# Antibody edits against a cyclophilin TM1367-like domain

The binder covered a surface of strands, loops and a short helical stretch, where exposed aromatic rings lay among acidic and small polar side chains. That surface belonged to a cyclophilin TM1367-like domain-containing protein from a Gammaproteobacteria bacterium, and the binder was an antibody Fv. All structures were computed, and every outcome came from comparing predicted interfaces rather than from measurement.

Target: MKTLILKIGPISLVAELLDTPTAKEILKHVPFTSSVNTWGDEVYFDTPINVSKETNAKDIVEAGELAFWVEGSCIAIGFGPTPISQGNEIRLAAKTNIWGQSLTDVKLLSKAKDGDPVSVEIYDDSVHSD

Starting antibody: VH: EVQLVESGGGLVQPGGSLRLSCAASGFTISSYSMHWVRQAPGKGLEWVGALKTAGQTFYNSNLKSRFTISRDTSKNTVYLQMNSLRAEDTAVYYCARQFGSDGYMAFDYWGQGTLVTVSS VL: DIQMTQSPSSLSASVGDRVTITCRASESIVLFLSWYQQKPGKAPKLLIYNANTLQSGVPSRFSGSGSGTDFTLTISSLQPEDFATYYCKQSYSNLSTFGQGTKVEIK

Predicted complex (target, then binder):
């Protein structure tokens, strides 16, 4: 099992990969760096990854789900309402591929600011596999 | 304050090459996606291409074989390499920063532009 | 590629008029549309992003609306400094595209 560490400004998220084409493609490009963008209670950042939209792509996500916005080649992480949300839903701007699950509380991302550095790296999961 | 200053424009013959520079101050270019936009005399704006923060580049479909965007983070400068130039490439070339605060891929700062004239 | 079509290409108006400019995308861009103002000899200036959010320092007489494929820029009471060319731009995909522009001229 592979896990990633997403260092997003002052926050580190440990992410577990799902078994999806998007997750496999992300793993091929790790490590990489990027920069934070925010949109309401959403952080997103550019990636070097190109994939096709998956048939189960969705725009309303659950907290902890890690999304990929195909048309922008961005990883997106919603942690609360965005400018287009109704009520307390986490609504992203487009249907996204869900590729992972954060093991770290994503509400910590409220501390990330536009322009903060991002790094995506393999987290050695050998300690956690047992 | 944020500033973008383009340079390197001038007169060049068809088939020639030219490298434009966009020097940035007031921010670190590797933290923002940087774009080139051109405007032929009396015409509208045309997006040329982008260098995204993760290093990937994207180009206007009609230009991608002839134009290359790169950066030198030590000089805080983004470049546009233009090859096999044609008369229709005559334009003012602007660099622009993709908005980082509450924005969603908008261009909040632009340089003053540099004129490229392709003429025999 | 996503094509952006502005209407009208030009218009004449008087100070105090309500002006509307439309922008249509060839496919849904959700809300990833921005509006720019450009005066002769100057670089463009961002007015509105995310379809309807005013950039800091932009007068409240400017407003944006729409989502999906149809978007509108409105100037509620045209001022002398508003005579310019206006462009929409989509950023839904990595391949941004501009509309062809709308020139607003004094009547």
């Amino acid at each position: 099992m592979k896990t990633l560490i997403l260092k997003i400004g002052p926050i580190s998220l440990v992410a577990e990969l799902l078994d999806t084409p998007t997750a496999k493609e992300i793993l091929k490009h790790v490590p990489f760096t990027s920069s934070v963008n925010t949109w309401g209670d959403e952080v997103y950042f550019d990636t070097p990854i190109n994939v096709s939209k998956e048939t189960n792509a969705k725009d309303i996500v659950e907290a902890g789900e890690l999304a990929f916005w195909v048309e922008g080649s961005c990883i997106a992480i919603g942690f609360g309402p965005t400018p287009i949300s109704q009520g307390n839903e986490i609504r992203l701007a487009a249907k996204t591929n869900i590729w992972g699950q954060s093991l770290t509380d994503v509400k910590l991302l409220s501390k990330a600011k536009d322009g903060d550095p991002v790094s995506v790296e393999i987290y050695d999961d050998s300690v956690h596999s047992d | 304050e944020v500033q973008l200053v383009e340079s390197g424009g001038g007169l060049v013959q068809p088939g020639g090459s030219l490298r434009l520079s966009c020097a940035a101050s007031g921010f670190t270019i590797s933290s923002y996606s940087m774009h080139w936009v051109r405007q032929a005399p009396g015409k509208g704006l045309e997006w040329v291409g982008a260098l995204k923060t993760a290093g990937q580049t994207f180009y206007n479909s009609n230009l991608k074989s002839r134009f290359t965007i790169s950066r030198d983070t030590s000089k805080n400068t983004v470049y546009l390499q233009m090859n096999s130039l044609r008369a229709e490439d005559t334009a003012v070339y602007y660099c622009a920063r993709q908005f980082g605060s509450d924005g969603y891929m908008a261009f909040d700062y632009w340089g003053q532009g540099t004129l490229v004239t392709v003429s025999s | 590629d996503i094509q952006m079509t502005q209407s009208p290409s030009s218009l004449s108006a008087s100070v105090g008029d309500r002006v509307t400019i439309t922008c249509r995308a060839s496919e849904s861009i959700v809300l990833f549309l921005s509006w720019y103002q450009q005066k002769p000899g100057k670089a463009p200036k961002l007015l509105i992003y995310n379809a309807n959010t005013l950039q800091s320092g932009v007068p409240s007489r400017f407003s944006g609306s729409g989502s999906g494929t149809d978007f509108t820029l409105t100037i509620s009471s045209l001022q002398p400094e508003d005579f310019a060319t206006y462009y929409c731009k989509q950023s839904y995909s990595n391949l941004s595209t501009f509309g062809q522009g709308t020139k607003v001229e004094i009547k």

Numbering runs sequentially along each chain, without an antibody numbering scheme. Antibody residues are marked heavy-chain or light-chain, and unmarked residues are the target's.

At the start, the heavy-chain loops reached Ser34, Ser35, Asp46 and the aromatic patch of Trp39, Tyr44 and Trp69. Light-chain CDR-L3 lay against Glu71, Gly72 and Ser73. Each candidate was made from, and compared with, the best design so far.

## Light-chain leucine 31 to isoleucine

Predicted affinity fell with this edit. Both side chains only grazed Trp39 and Ile84 from CDR-L1, so the contacts did not explain the loss. Leucine stayed.

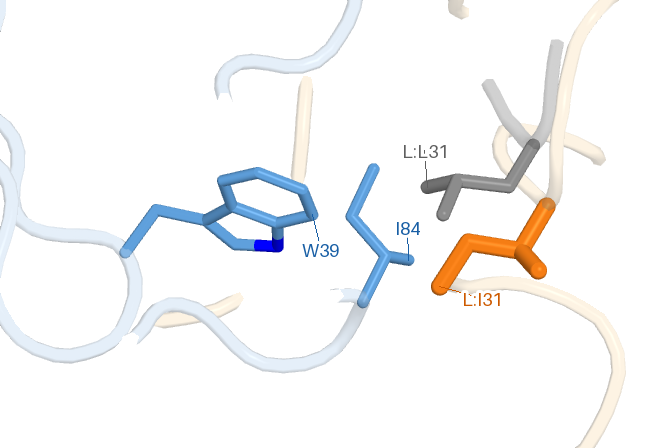
Light-chain leucine 31 to isoleucine near Trp39 and Ile84, with the old side chain gray, the new one orange and target residues blue. These views use one predicted model apiece and draw its polar contacts as dashes; the discussion ignores those that don't recur across predictions.

## Heavy-chain glycine 103 to serine

This edit was predicted to be harmless, though no improvement. In CDR-H3, the glycine backbone had hydrogen-bonded to Tyr44, which serine merely brushed. New hydrogen bonds from heavy-chain Ser101 to Asp114 and light-chain Asn94 to the Gly72 backbone may have compensated. The edit was not kept.

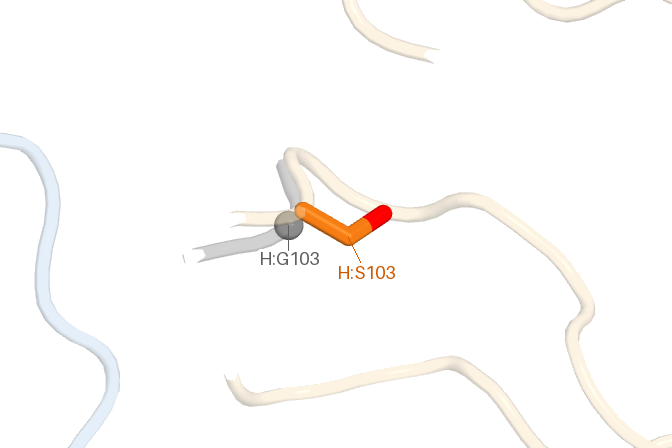
Heavy-chain glycine 103 to serine, with no target residue near enough to be drawn.

## Heavy-chain glutamine 56 to tyrosine

The candidate came out far ahead in the prediction and became the best design so far. Glutamine in CDR-H2 had rested on Pro48 alone. Tyrosine lay across Asp46, Thr47 and Pro48 and hydrogen-bonded to the Thr33 backbone, suggesting that this spot suited a broad ring with a polar tip.

The pose shifted, bringing heavy-chain Ala54 against Ser34 and heavy-chain Phe58 against Ser73. The gain came despite lost heavy-chain hydrogen bonds to Ser34, Ser35 and Asp46, and despite light-chain Glu27 approaching the like-charged Glu71.

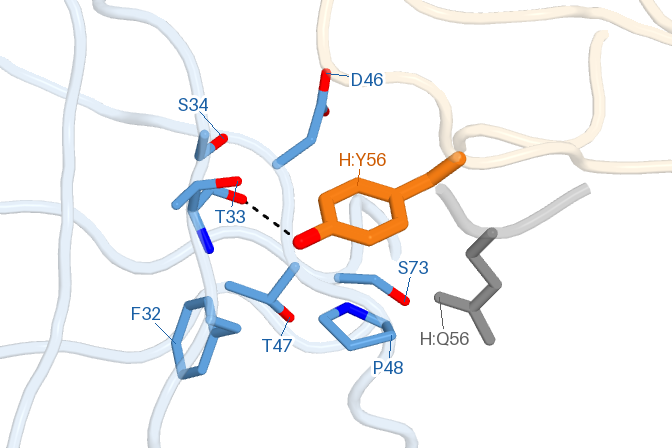
Heavy-chain glutamine 56 to tyrosine, shown with Thr33, Asp46, Thr47 and Pro48.

## Heavy-chain alanine 54 to isoleucine

This edit was predicted to weaken binding greatly and was dropped. Isoleucine kept alanine's contact with Ser34 and added Asp46, while light-chain Val30 reached Ile84. More contact did not mean a better fit: the branched, greasy side chain may have crowded a polar spot.

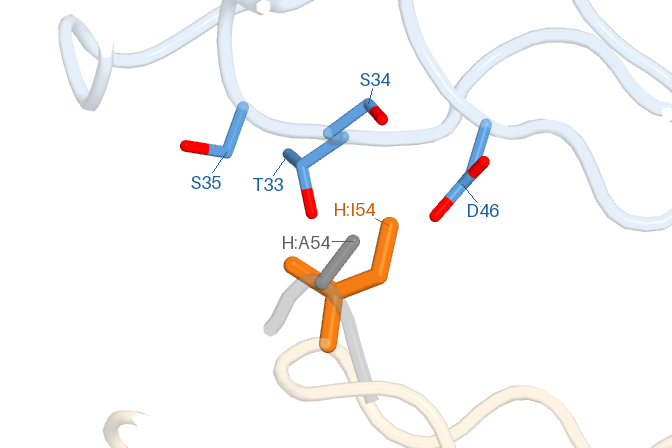
Heavy-chain alanine 54 to isoleucine beside Ser34 and Asp46.

## Light-chain phenylalanine 32 to tyrosine and serine 93 to alanine

Together these edits sent predicted affinity sharply down, and neither was kept. The CDR-L1 ring held on to Ala93 but lost Trp39, perhaps because the added hydroxyl fitted poorly there. In CDR-L3, alanine scarcely reached Glu71, where serine had nestled, and light-chain Asn94 lost its hydrogen bond to Ser73. Either edit could have been responsible.

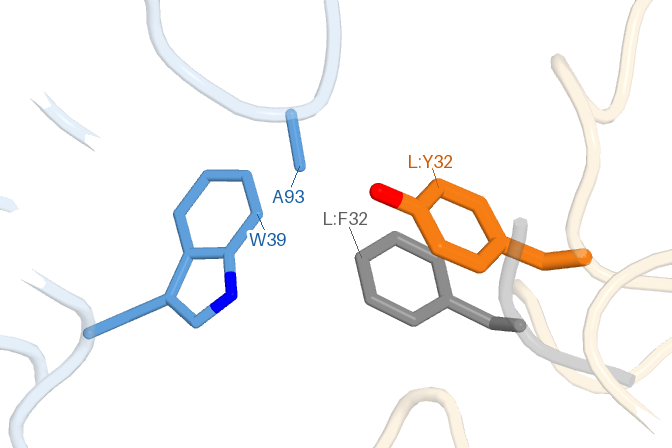
Light-chain phenylalanine 32 to tyrosine near Trp39 and Ala93.

## Heavy-chain tyrosine 104 to valine; light-chain valine 30 to tryptophan and serine 93 to arginine

The combination was predicted to be very harmful and was discarded. Heavy-chain Tyr104 had leaned on Trp39 and hydrogen-bonded to it, light-chain Val30 had skimmed Ala93, and light-chain Ser93 had touched Glu71. The variant could not be placed reliably on the target, so its contacts were unknown. Losing the ring and adding bulk were both plausible causes.

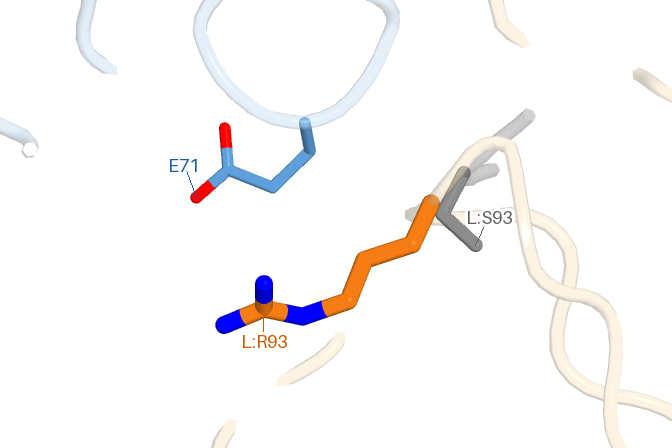
Light-chain serine 93 to arginine, shown with Glu71.

## Heavy-chain tyrosine 56 to asparagine and phenylalanine 58 to asparagine

This candidate came out behind in the prediction, so both CDR-H2 rings stayed. Heavy-chain Asn56 reached only Pro48, and heavy-chain Asn58 let go of Ser73. The pose shifted and the starting hydrogen bonds to Ser34, Ser35 and Asp46 returned, but they apparently could not replace what the rings had supplied.

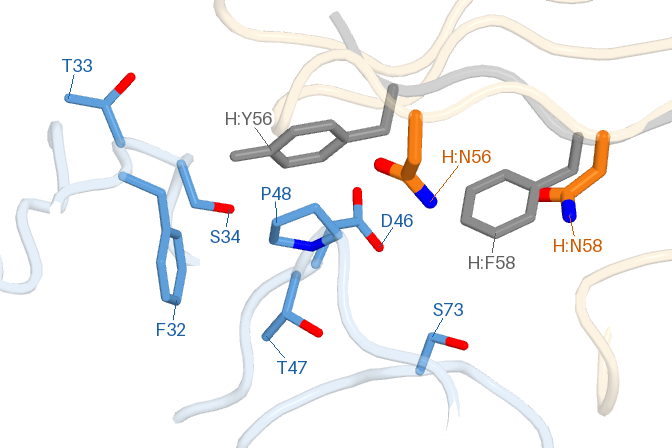
Heavy-chain tyrosine 56 and phenylalanine 58, each to asparagine, near Thr33, Pro48 and Ser73.

## Heavy-chain tyrosine 56 to phenylalanine and phenylalanine 58 to leucine; light-chain tyrosine 92 to phenylalanine

These edits were predicted to weaken binding and were set aside. Heavy-chain Phe56 kept Thr47 and Pro48 but lost Asp46 and, lacking a hydroxyl, the bond to Thr33. Heavy-chain Leu58 made no lasting contact, and light-chain Phe92 kept Glu71 and Ala94 but lost Trp69. Heavy-chain Tyr104 did gain Tyr44 and Trp69. The result fitted a role for the hydroxyls without isolating one.

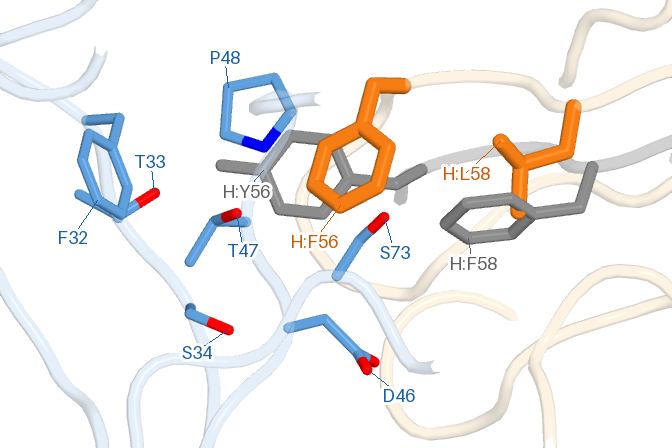
Heavy-chain tyrosine 56 to phenylalanine and phenylalanine 58 to leucine, near Thr33, Pro48 and Ser73.

## Heavy-chain glycine 103 to leucine

Predicted affinity was essentially unchanged, and glycine stayed. It had no stable contact in the current pose, whereas leucine settled against Trp39, Tyr44 and Trp69 and made a backbone hydrogen bond to Tyr44. A hydrophobic side chain looked well matched to those rings, and the lost contact between light-chain Ser93 and Glu71 did not clearly explain the lack of gain.

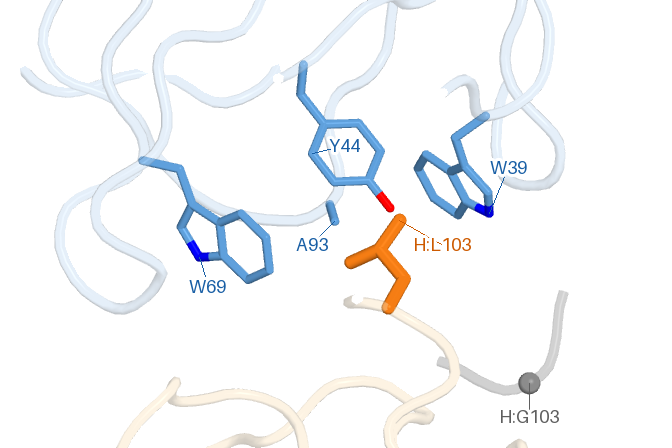
Heavy-chain glycine 103 to leucine among Trp39, Tyr44 and Trp69, with the old binder overlaid on the new pose.

## Heavy-chain lysine 52 to threonine; light-chain serine 93 to aspartate

The pair fell far behind in the prediction and was rejected. No dependable pose emerged, leaving only the old contacts to reason from. Heavy-chain Lys52 in CDR-H2 had formed a salt bridge with Asp46, and light-chain Ser93 had sat against Glu71. Removing a positive charge at one acid and adding a negative charge at another could each have hurt.

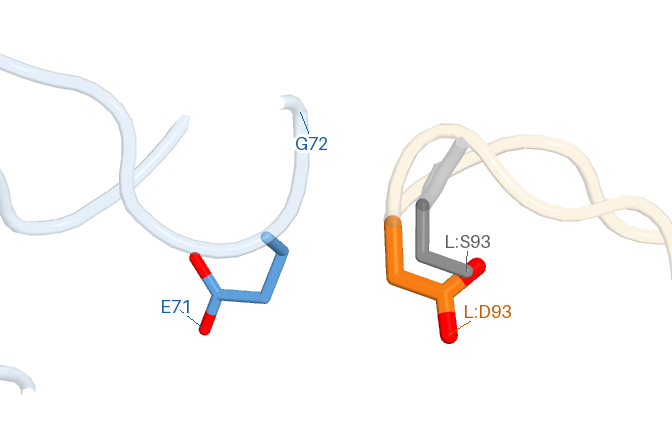
Light-chain serine 93 to aspartate near Glu71 and Gly72, with the variant overlaid on the earlier design's pose.

## Heavy-chain lysine 52 to threonine; light-chain tyrosine 92 to serine and asparagine 94 to arginine

Predicted affinity dropped steeply, and none of these edits was retained. Heavy-chain Thr52 hydrogen-bonded to Asp46, while light-chain Arg94 took over the salt bridge. Arginine kept the bond to the Gly72 backbone but gave up asparagine's bonds to Glu71 and Ser73. Light-chain Ser92 only grazed Trp69 and Glu71, which tyrosine had covered along with Ala94. Neither the replacement bridge nor wider packing by heavy-chain Tyr104 appeared to offset the loosened CDR-L3.

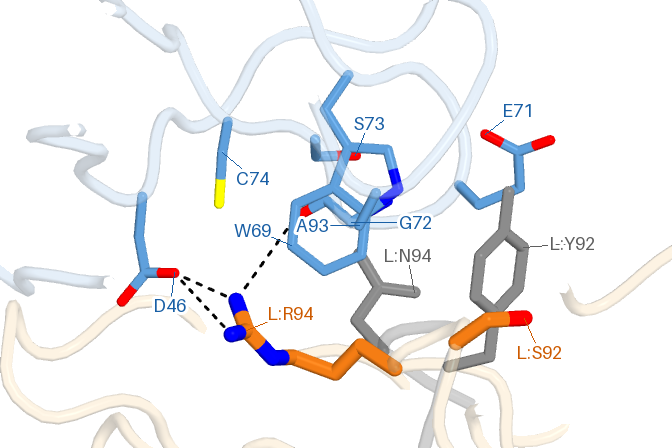
Light-chain asparagine 94 to arginine and tyrosine 92 to serine, with Asp46, Trp69, Glu71 and Ser73.

## Heavy-chain glycine 103 to leucine and methionine 105 to arginine; light-chain leucine 31 to phenylalanine

This set was predicted to strengthen binding greatly, and all its edits were carried forward. Neither heavy-chain position had held a steady contact. Now heavy-chain Leu103 met Trp39, Tyr44, Trp69 and Ala93, with a backbone bond to Tyr44. Heavy-chain Arg105 lay on Trp69, a pairing that can offer cation–π attraction.

Light-chain Phe31 pressed against Trp39, Ile84 and Ala93, where leucine had only brushed Ile84. Light-chain Phe32 traded Trp39 for Trp69, and light-chain Tyr92 hydrogen-bonded to Glu71. Since heavy-chain Leu103 alone had been neutral, the gain probably needed at least one of its partners.

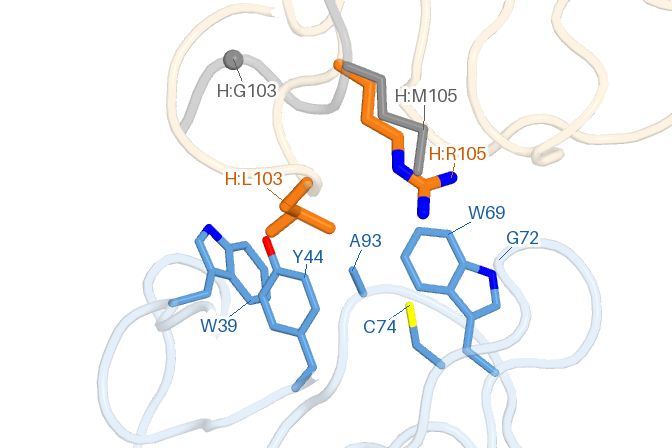
Heavy-chain glycine 103 to leucine and methionine 105 to arginine near Trp39, Tyr44 and Trp69, with the old binder overlaid on the new pose.

## Heavy-chain arginine 105 to threonine; light-chain phenylalanine 31 to tyrosine

The prediction put this candidate behind, and it was not kept. Threonine lost arginine's contact with Trp69, as did light-chain Phe32. Light-chain Tyr31 left Ile84 and Ala93 and hardly reached Trp39. Thinner coverage of the aromatic patch was a likely cause, though the edits could not be separated.

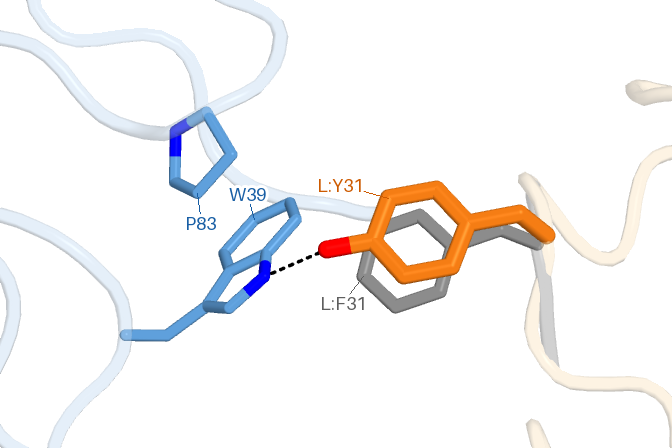
Light-chain phenylalanine 31 to tyrosine near Trp39 and Pro83, with the old binder overlaid on the new pose.

## Heavy-chain phenylalanine 58 to asparagine and serine 101 to tyrosine; light-chain tyrosine 92 to tryptophan

These edits were predicted to be harmful and were dropped. Heavy-chain Asn58 again lost Ser73, and heavy-chain Tyr101 exchanged serine's hydrogen bond to Tyr44 for packing against Asp114 and Gly115. Light-chain Trp92 added Ala93 but lost the hydrogen bond to Glu71. The larger rings may have disturbed their neighbors, since light-chain Phe31, Phe32 and Asn94 all lost contacts.

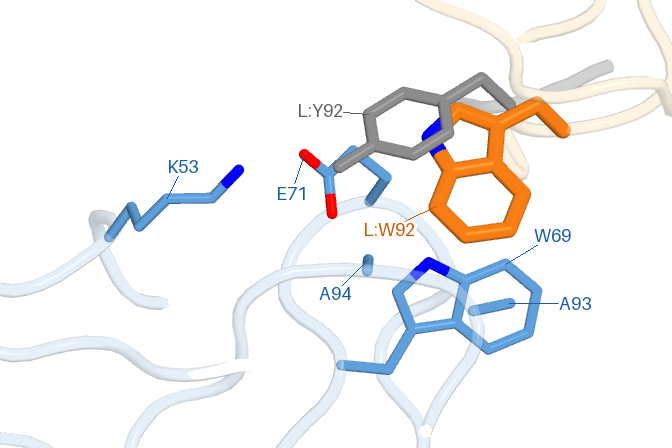
Light-chain tyrosine 92 to tryptophan among Trp69, Glu71, Ala93 and Ala94.

## Heavy-chain serine 33 to aspartate and phenylalanine 99 to proline

Predicted affinity rose, making this the best design so far. Neither old residue had a persistent contact, proline made none, and the CDR-H1 aspartate sat near the like-charged Asp46, so direct contacts did not explain the gain. Nearby, heavy-chain Gly100 and Ser101 gained hydrogen bonds to Asn37, while heavy-chain Asp102 lost its backbone bond to Tyr44. Proline may have reshaped CDR-H3, but it was never tested alone.

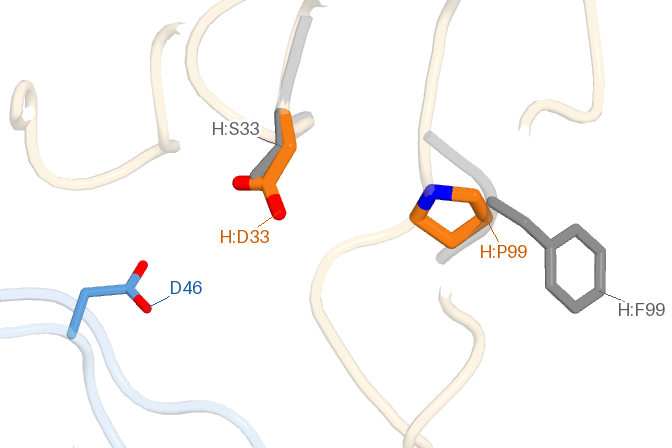
Heavy-chain serine 33 to aspartate and phenylalanine 99 to proline, shown with Asp46.

## Heavy-chain tyrosine 56 to arginine, glycine 100 to serine and leucine 103 to isoleucine

The candidate was predicted to bind more weakly and was not adopted. Arginine kept Pro48 and hydrogen-bonded to Asn50 and the Thr47 backbone, but lost Thr33 and Asp46. Serine still bonded to Asn37 and Tyr44, and isoleucine reproduced leucine's contacts. Heavy-chain Phe58 and Ser101 also lost packing. The missing tyrosine was a plausible but unproven cause.

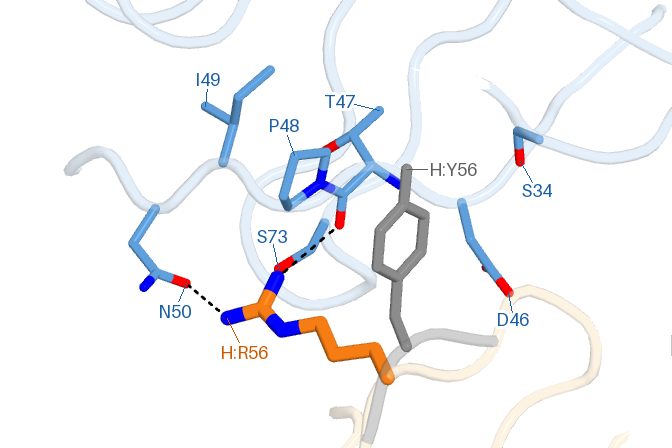
Heavy-chain tyrosine 56 to arginine near Asp46, Thr47, Pro48 and Asn50.

## Heavy-chain alanine 54 to glycine

This edit came out about level in the prediction, so alanine stayed. Glycine gave up packing on Ser34 for a backbone hydrogen bond to Asp46. Heavy-chain Thr53 gained bonds to Asn37 and Asp46, while light-chain Phe31 lost Trp39 and light-chain Asn94 lost Ser73. These exchanges seemed to cancel.

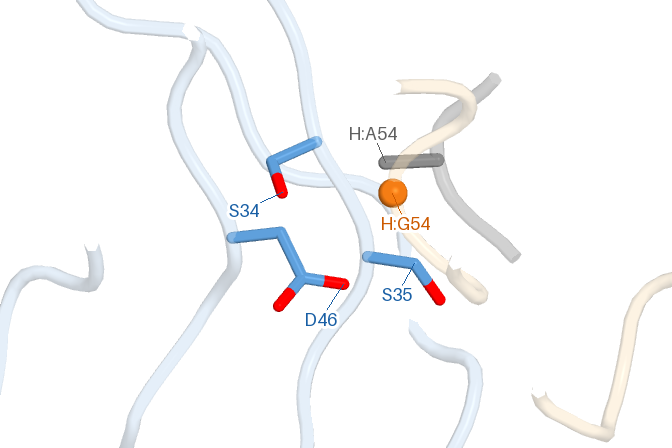
Heavy-chain alanine 54 to glycine beside Ser34, Ser35 and Asp46.

## The final design and what the predictions favored

The best design overall carried heavy-chain Asp33, Tyr56, Pro99, Leu103 and Arg105 with light-chain Phe31. It came out far ahead of the start in the prediction, with a confidently modelled interface.

Final antibody: VH: EVQLVESGGGLVQPGGSLRLSCAASGFTISSYDMHWVRQAPGKGLEWVGALKTAGYTFYNSNLKSRFTISRDTSKNTVYLQMNSLRAEDTAVYYCARQPGSDLYRAFDYWGQGTLVTVSS VL: DIQMTQSPSSLSASVGDRVTITCRASESIVFFLSWYQQKPGKAPKLLIYNANTLQSGVPSRFSGSGSGTDFTLTISSLQPEDFATYYCKQSYSNLSTFGQGTKVEIK

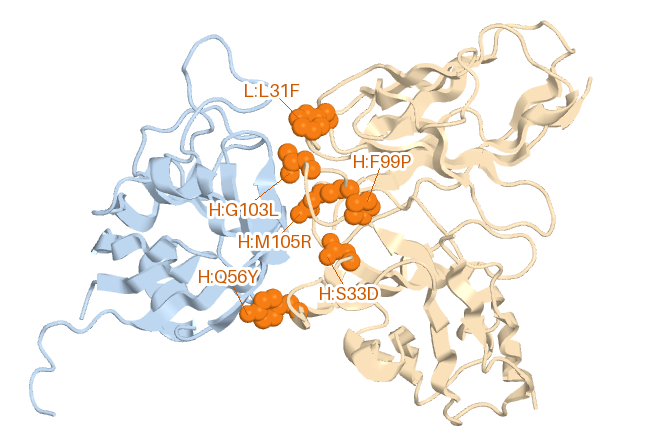
The whole final complex, with the target pale blue, the binder pale orange and side chains that differ from the start as orange spheres.

The clearest preference was for tyrosine at heavy-chain 56, spanning Asp46 to Pro48 and bonding to the Thr33 backbone. It was the only edit predicted to help on its own. Nearby, the predictions favored alanine or glycine at heavy-chain 54 and, less certainly, lysine at heavy-chain 52 by Asp46 and phenylalanine at heavy-chain 58 by Ser73.

Around Trp39, Tyr44, Trp69 and Ala93, they favored joint coverage by heavy-chain Leu103 and Arg105 and light-chain Phe31 and Phe32. The polar edges suited hydrogen-bonding residues: light-chain Tyr92 and Asn94 along Glu71 to Ser73, and heavy-chain Gly100 and Ser101 at Asn37.

The predictions argued against isoleucine at heavy-chain 54 or light-chain 31. On the weaker evidence of combined edits, they also disfavored tyrosine at light-chain 31 or 32, charge at light-chain 93, and replacing heavy-chain Tyr104 or light-chain Tyr92.